A minibinder against an OsmC family protein from Actinoplanes

The starting design was a helical minibinder of 94 residues, resting mainly through its second helix against a helical surface of an OsmC family protein from an unclassified Actinoplanes. Every structure and outcome described here was computed from predicted models of the interface, and none was measured.

Target sequence: MAGHGGSVERVGAHTWIGRNDRGAEVRIGTDEIDGAFSPGELLQLAVAACTTVTIEDMVVRRSGPDARVDATVERDREPGSHEYQRISVTLDVDLEGLGDAERERVVKALRTAIDRECTISRTVKTGMPIDLDIVAGGRAGGGARAS

Starting binder sequence: NEEEMEEDEEDLEDTQKKAIKLLNDDDDSEDNDDMIEFYALKLIRMMKRIYKRYGKNMTKRLKKLVYESLEILKKIPDDYFYEKYKKFKKMFNQ

At the centre, the binder's M35, F38 and L41 covered a largely nonpolar patch that included the target's T54, M58, A109, T112 and A113. Charged target residues ringed this patch. Of these, R61 met the binder's E37, L41, D78, Y80 and F81, while R62, R105 and K108 paired with acidic side chains on the second helix. The target's E117 formed salt bridges with the binder's K18 and K42, and its D57 formed one with the binder's R45. Each step below made swaps in the current lead, meaning the best binder so far.

Step 1 combined K18Y, E37Y and F38Y, and predicted affinity fell sharply. K18 had paired with the target's E117, E37 with its R61 and R62, and F38 had sat among its T54, M58, A113 and E117. The variant could not be placed reliably, so its contacts were unknown. Lost salt bridges and a hydroxyl in a mostly nonpolar site were both plausible costs.

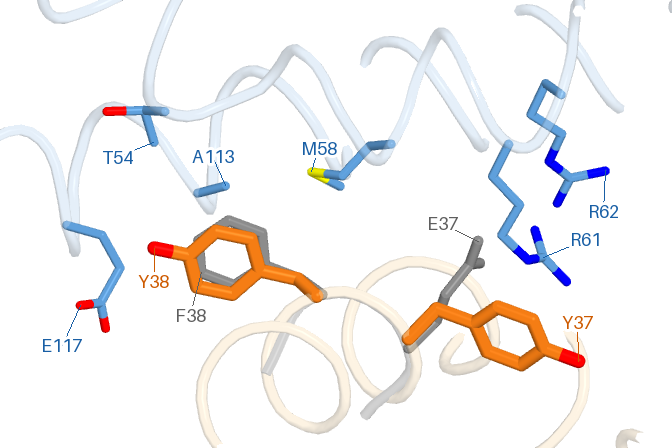
F38Y and E37Y near the target's M58, R61, R62 and A113, with old side chains gray, new ones orange and target residues blue. In every panel, a dashed line is a polar contact in that particular model; some don't hold up in repeat predictions, and the text doesn't count them.

In step 2, K18N with Y39D scored far below the starting design. N18 hydrogen bonded to the target's E117 in place of the lysine's salt bridge. Y39 had leaned on that glutamate and hydrogen bonded to it, whereas D39 put a negative charge beside it. A new salt bridge from D39 to the target's R116 apparently did not make up the difference.

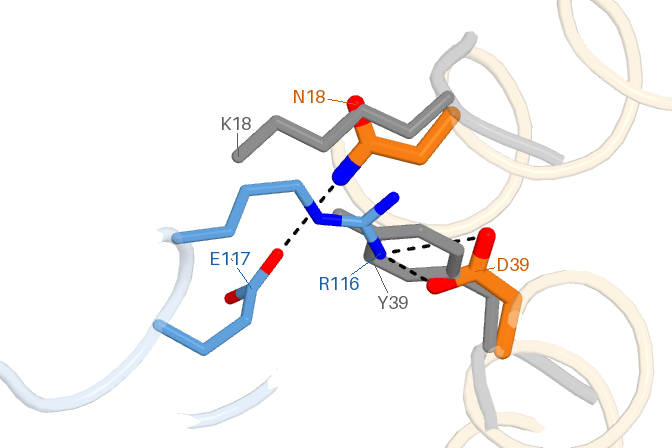
Y39D and K18N beside the target's R116 and E117.

Step 3, L41V and F81D, was predicted to impair binding severely. Leucine had spanned the target's D57, M58 and R61, but the shorter valine reached only D57. D81 merely grazed the target's R61, against which the phenylalanine ring had rested. Both swaps thinned the packing around that arginine, and their costs could not be separated.

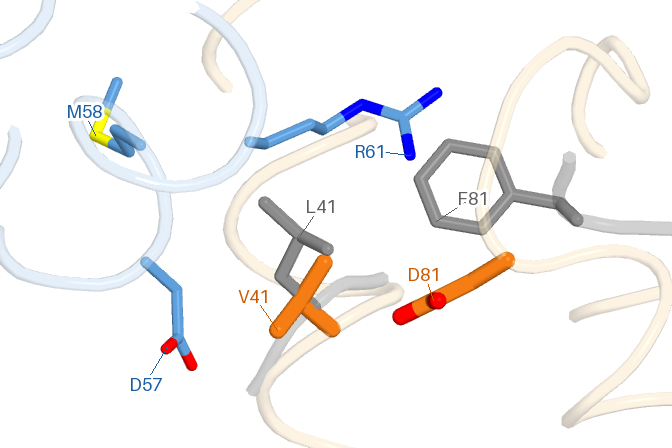
L41V and F81D with the target's D57, M58 and R61.

The swaps of step 4, L41Y and D78V, were predicted to be harmful. Y41 stayed against the target's D57 and R61 and added a hydrogen bond to R61, but it lost the leucine's contact with the target's M58. V78 gave up a salt bridge to R61. The new hydrogen bond seemed a poor exchange for nonpolar packing and a charge pair.

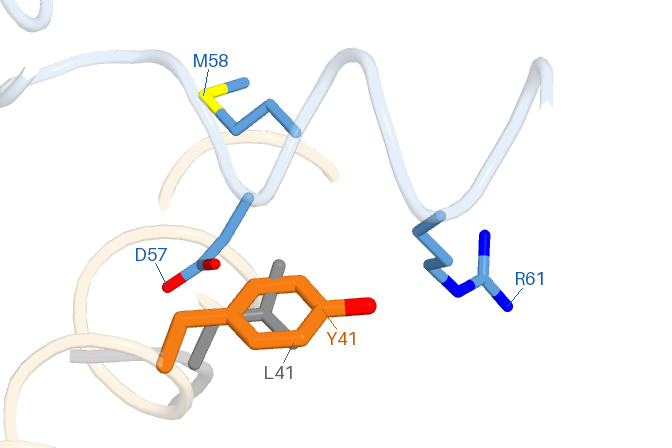
L41Y beside the target's D57, M58 and R61.

With E7T and M35W in step 5, predicted affinity fell a long way. E7 had only brushed the target's H4, making position 35 the likelier cause. Methionine had lain across the target's A109, T112 and A113, while tryptophan left both alanines and rested on T112 and R116. The binder's K18 and E30 also lost their salt bridges, suggesting that the bulky ring disturbed the wider fit.

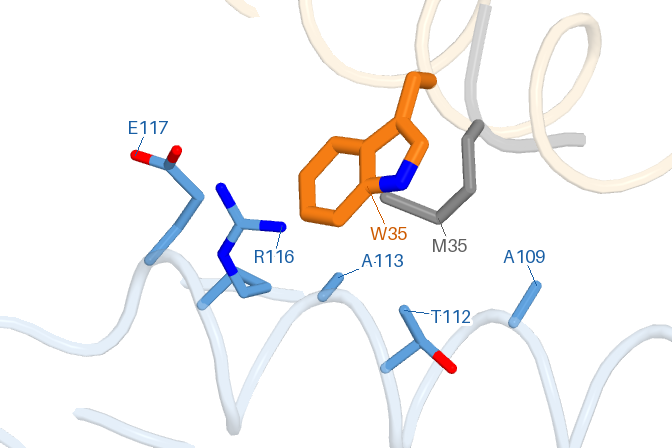
M35W among the target's A109, T112, A113 and R116.

Step 6 paired L41A with Y80Q and scored far below the current lead, still the starting design. Alanine removed most of a side chain that had touched the target's D57, M58 and R61, and glutamine replaced a ring that had lain against R61. Lost packing was a reasonable explanation, although the modelled complex was too uncertain to confirm it.

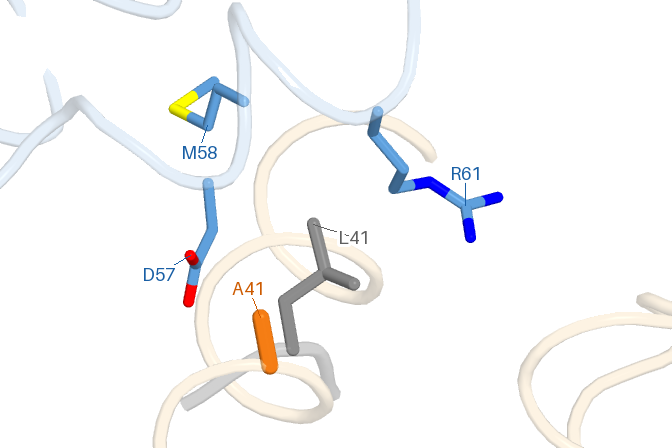
L41A near the target's D57, M58 and R61.

Step 7 introduced K18M, E37G and L41K, which were predicted to be very harmful. No dependable binding arrangement emerged. The swaps removed partners of the target's E117, R61 and R62 and put a positive charge where leucine had touched its M58 and R61. Glycine may also have loosened the binder's main contact helix.

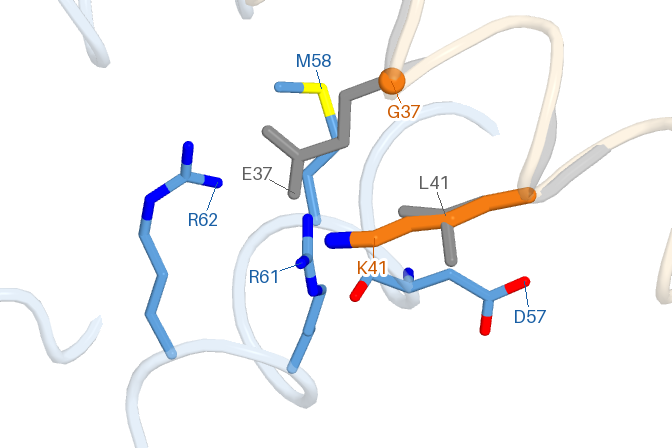
E37G and L41K, laid onto the earlier design's pose, with the target's D57, M58, R61 and R62.

In step 8, E30M and E37K were predicted to impair binding. M30 still lay against the target's R105 but could no longer form a salt bridge with it. E37 had paired with the target's R61 and R62, and K37 instead brought a positive charge close to R61. Both changes probably weakened the charge match with this arginine-rich edge.

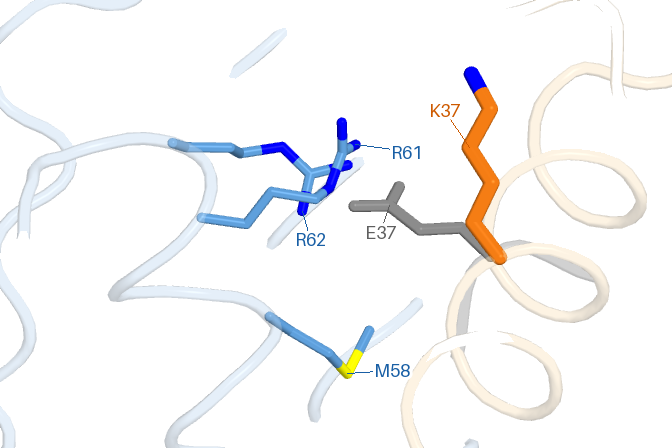
E37K beside the target's M58, R61 and R62.

Step 9, E9M with Y51K, left predicted affinity essentially unchanged. Neither binder position made lasting contact with the target before or after, which probably explained why such large chemical changes mattered so little. The swaps were not kept.

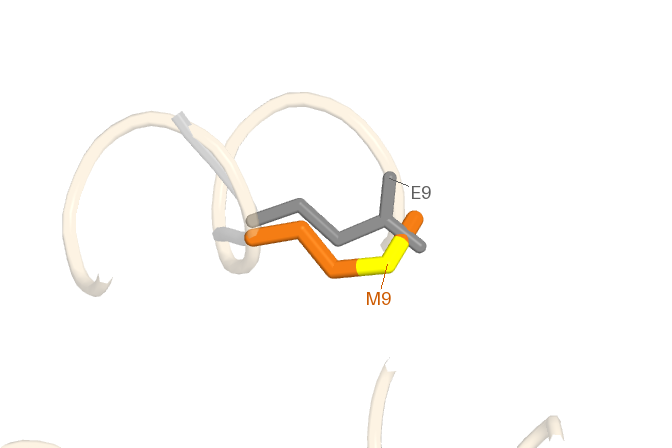
E9M on the binder, with no target residue close enough to be drawn.

Step 10 brought together K42L, K63R and Y80D, and predicted affinity rose. Where tyrosine had rested against the target's R61, D80 formed a salt bridge with it. L42 gave up the lysine's bridge to the target's E117, and position 63 had no lasting target contact in either form. The binder's R45 also settled against the target's V53 and hydrogen bonded to its backbone. The new charge pair was an appealing explanation, but no swap was tested alone. All three were carried forward in the current lead.

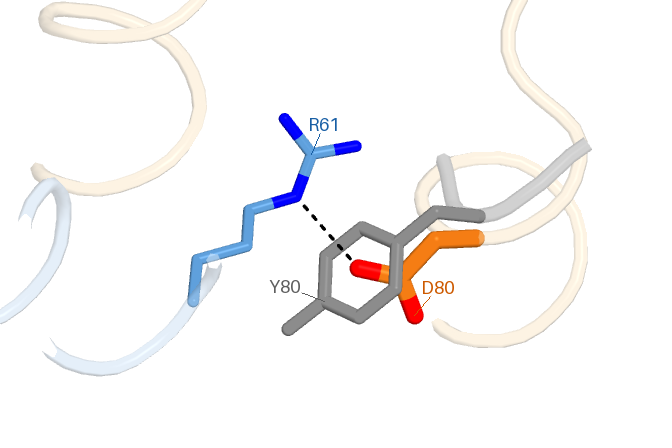
Y80D next to the target's R61.

In step 11, D34M, D78E and F81M scored about level with the current lead and were not adopted. E78 preserved the salt bridge to the target's R61, and M81 preserved the packing there. M34 exchanged the aspartate's bridges to the target's R62 and R105 for added contact with its V106, hinting that nonpolar contact could stand in for charge at this position.

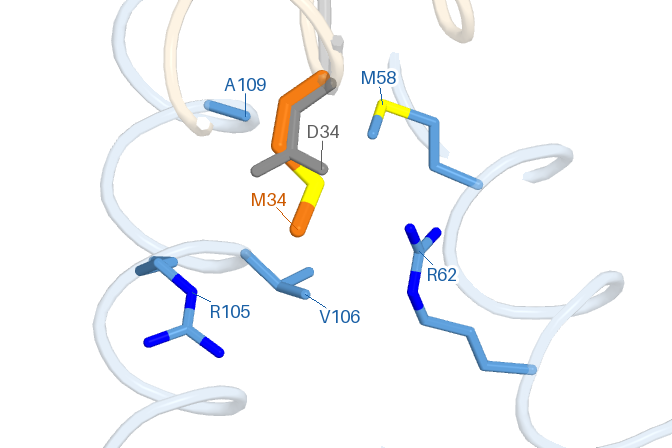
D34M among the target's R62, R105, V106 and A109.

Step 12 tried R45A with D80I, and predicted affinity fell. Alanine could not reach the target, so the arginine's salt bridge to the target's D57 and its hold on V53 disappeared. I80 scarcely met the target's R61, with which D80 had paired, and the binder's L41 lost touch with R61 too. Either set of losses could have accounted for the decline.

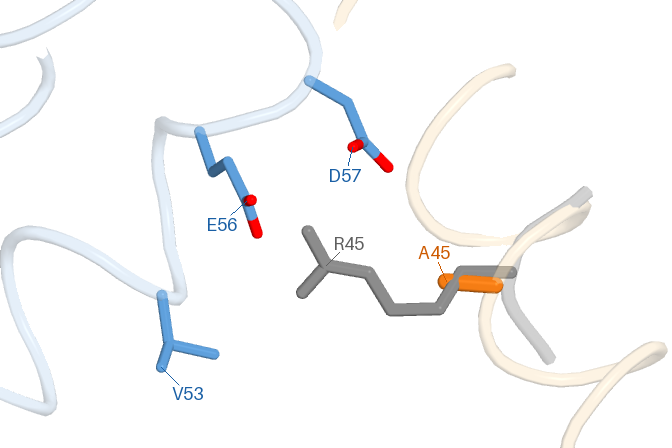
R45A near the target's V53, E56 and D57.

F38K, Y39K and L41N, made together in step 13, were predicted to impair binding greatly. The original side chains had covered the target from D57 and M58 across to A113 and E117. Charged and polar replacements presumably suited the nonpolar middle of that surface poorly, but the variant's position was too uncertain for new contacts to be read.

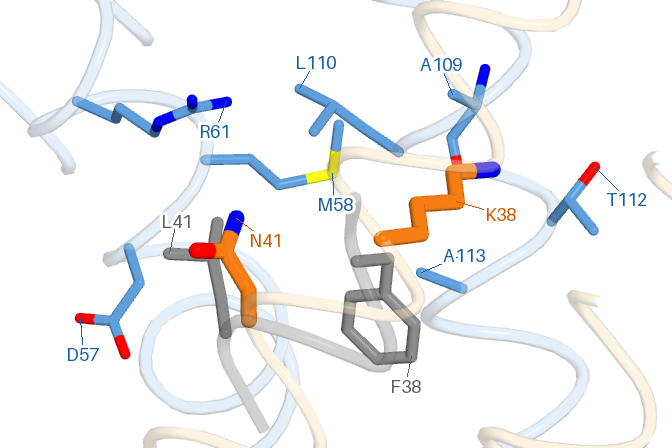
F38K and L41N, laid onto the earlier design's pose, with the target's D57, M58, R61, A109 and A113.

Step 14 made T15R and D34L, a pair predicted to improve binding. T15 had made no lasting contact, whereas R15 reached the target's E117 in a salt bridge. L34 surrendered the aspartate's bridges to the target's R62 and R105, stayed against R105 and A109, and added the target's M58 and V106, extending the nonpolar centre. Nearby, the binder's D33 took up a salt bridge to R105, its E30 gained a backbone hydrogen bond to that arginine, and its E37 came against M58. Both swaps joined the current lead.

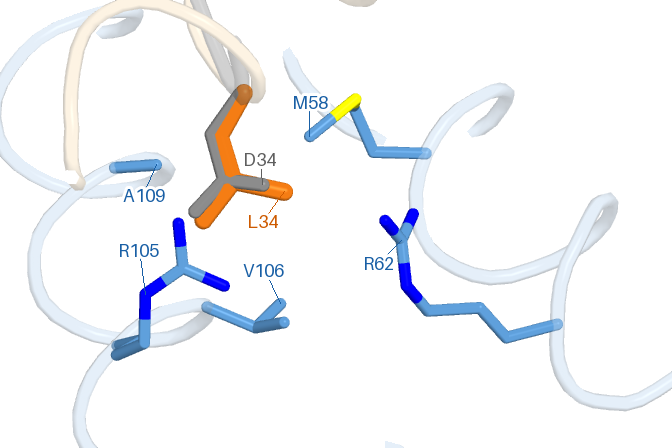
D34L among the target's M58, R62, R105, V106 and A109.

Step 15 applied R15T, L34D and D80Y, restoring three starting residues, and scored below the current lead. D34 recovered its salt bridges but left the target's M58 and V106, and the contacts recently gained by the binder's E30, D33 and E37 vanished. T15 no longer paired with the target's E117, and Y80 simply rested on its R61. The result supported the three earlier swaps as a group.

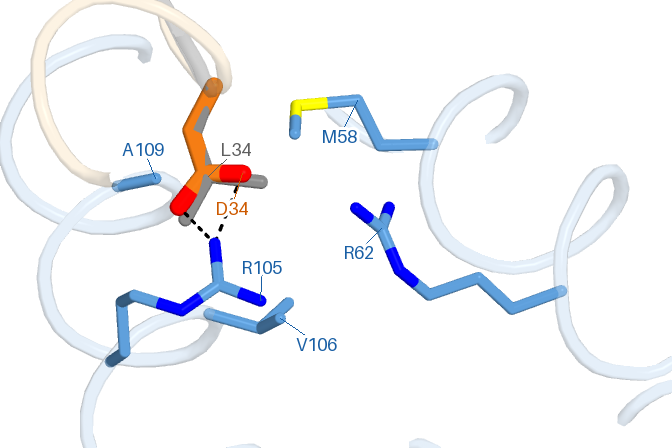
L34D with the target's M58, R62, R105, V106 and A109.

In step 16, L41R and R45M were predicted to be strongly harmful. R41 formed a salt bridge with the target's D57, but it lost the target's M58 and placed a positive charge near R61. M45 made no lasting contact, where arginine had by now engaged the target's E56 as well as D57 and the V53 backbone. The binder's D80 also lost its bridge to R61. An arginine one helical turn earlier seemed unable to do the work of both original residues.

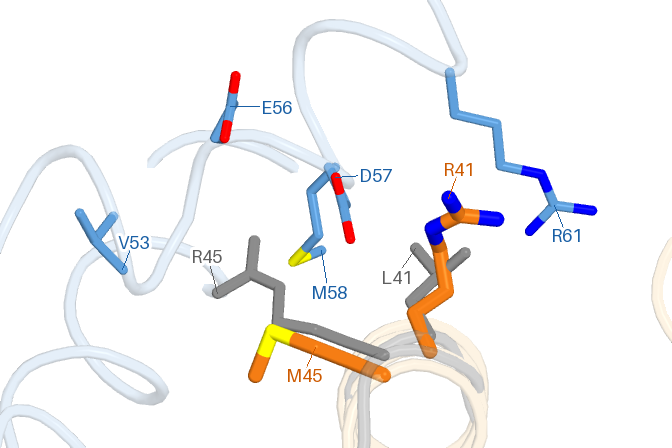
L41R and R45M beside the target's V53, E56, D57, M58 and R61.

Step 17 combined L34F, M35Q and E37D, and predicted affinity fell steeply. F34 kept most of the leucine's neighbours but touched the target's R62 instead of its M58. The shorter D37 retained its salt bridges yet also lost M58. Q35 hydrogen bonded to the target's R116 while leaving its A109 and A113. The common thread, and a likely cause, was poorer coverage of the nonpolar patch.

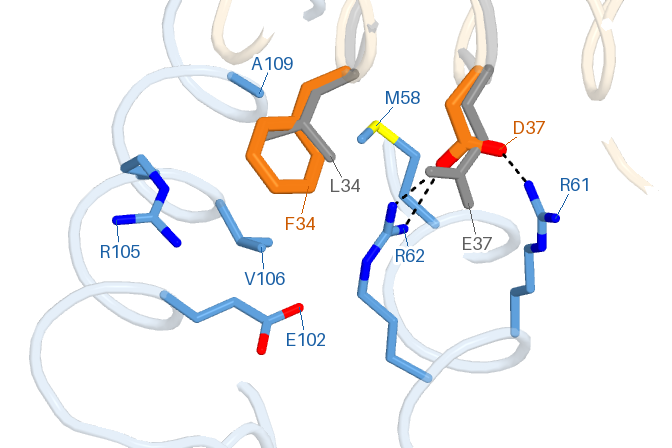
L34F and E37D near the target's M58, R61, R62, R105 and V106.

Step 18 made R15T, M58L and F88L in the binder, and the set was predicted to be harmless, scoring about the same as the current lead without replacing it. The binder's own positions 58 and 88 had no lasting target contact before or after. T15 lost the salt bridge to the target's E117, and the binder's L42, which had come to touch that glutamate, lost its contact too. This suggested that D34L mattered more than T15R in step 14, although the accompanying swaps left some doubt.

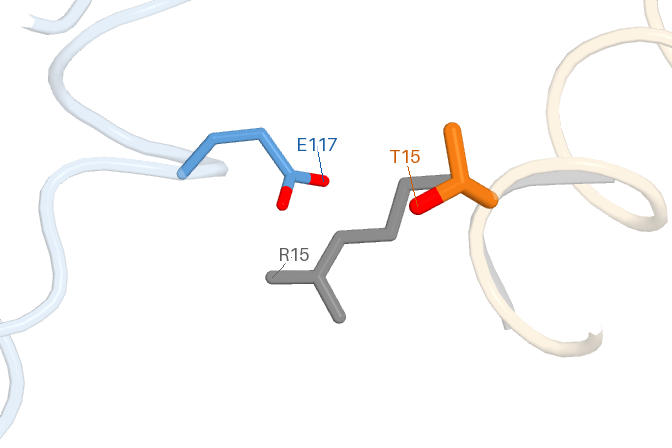
R15T beside the target's E117.

The best design overall was the one from step 14, carrying T15R, D34L, K42L, K63R and Y80D. It scored far above the starting design, and its interface was predicted with confidence.

Final binder sequence: NEEEMEEDEEDLEDRQKKAIKLLNDDDDSEDNDLMIEFYALLLIRMMKRIYKRYGKNMTKRLRKLVYESLEILKKIPDDDFYEKYKKFKKMFNQ

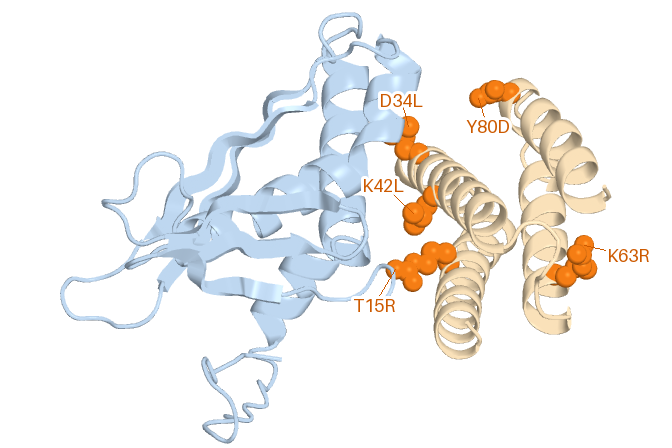
The whole final complex, with the target pale blue, the binder pale orange and the side chains that differ from the start as orange spheres.

Against this target, the predictions favored a binder helix with a nonpolar face made of L34, M35, F38 and L41, covering the target's M58, V106, A109 and A113. Fit appeared to matter as much as hydrophobicity. Leucine was favored at 34, with methionine tolerated in place of the starting aspartate, and every variant that replaced M35, F38 or L41 scored lower. Since swaps always came in groups, these preferences remained inferences.

Around that centre, the predictions favored complementary charges. The binder's acidic residues at 30, 31 and 33 faced the target's R105 and K108, and those at 37, 78 and 80 surrounded its R61, with glutamate at 37 also reaching its R62 and M58. Arginine at binder position 45 served the target's E56, D57 and V53 backbone, while the binder's K18 and Y39 held the target's E117, where further salt bridges from positions 15 or 42 seemed dispensable. The predictions argued against a bulky ring at 35, shortened or charged side chains at 41, positive charge beside the target's R61, added negative charge beside its E117, and any new polar contact bought by uncovering the nonpolar patch.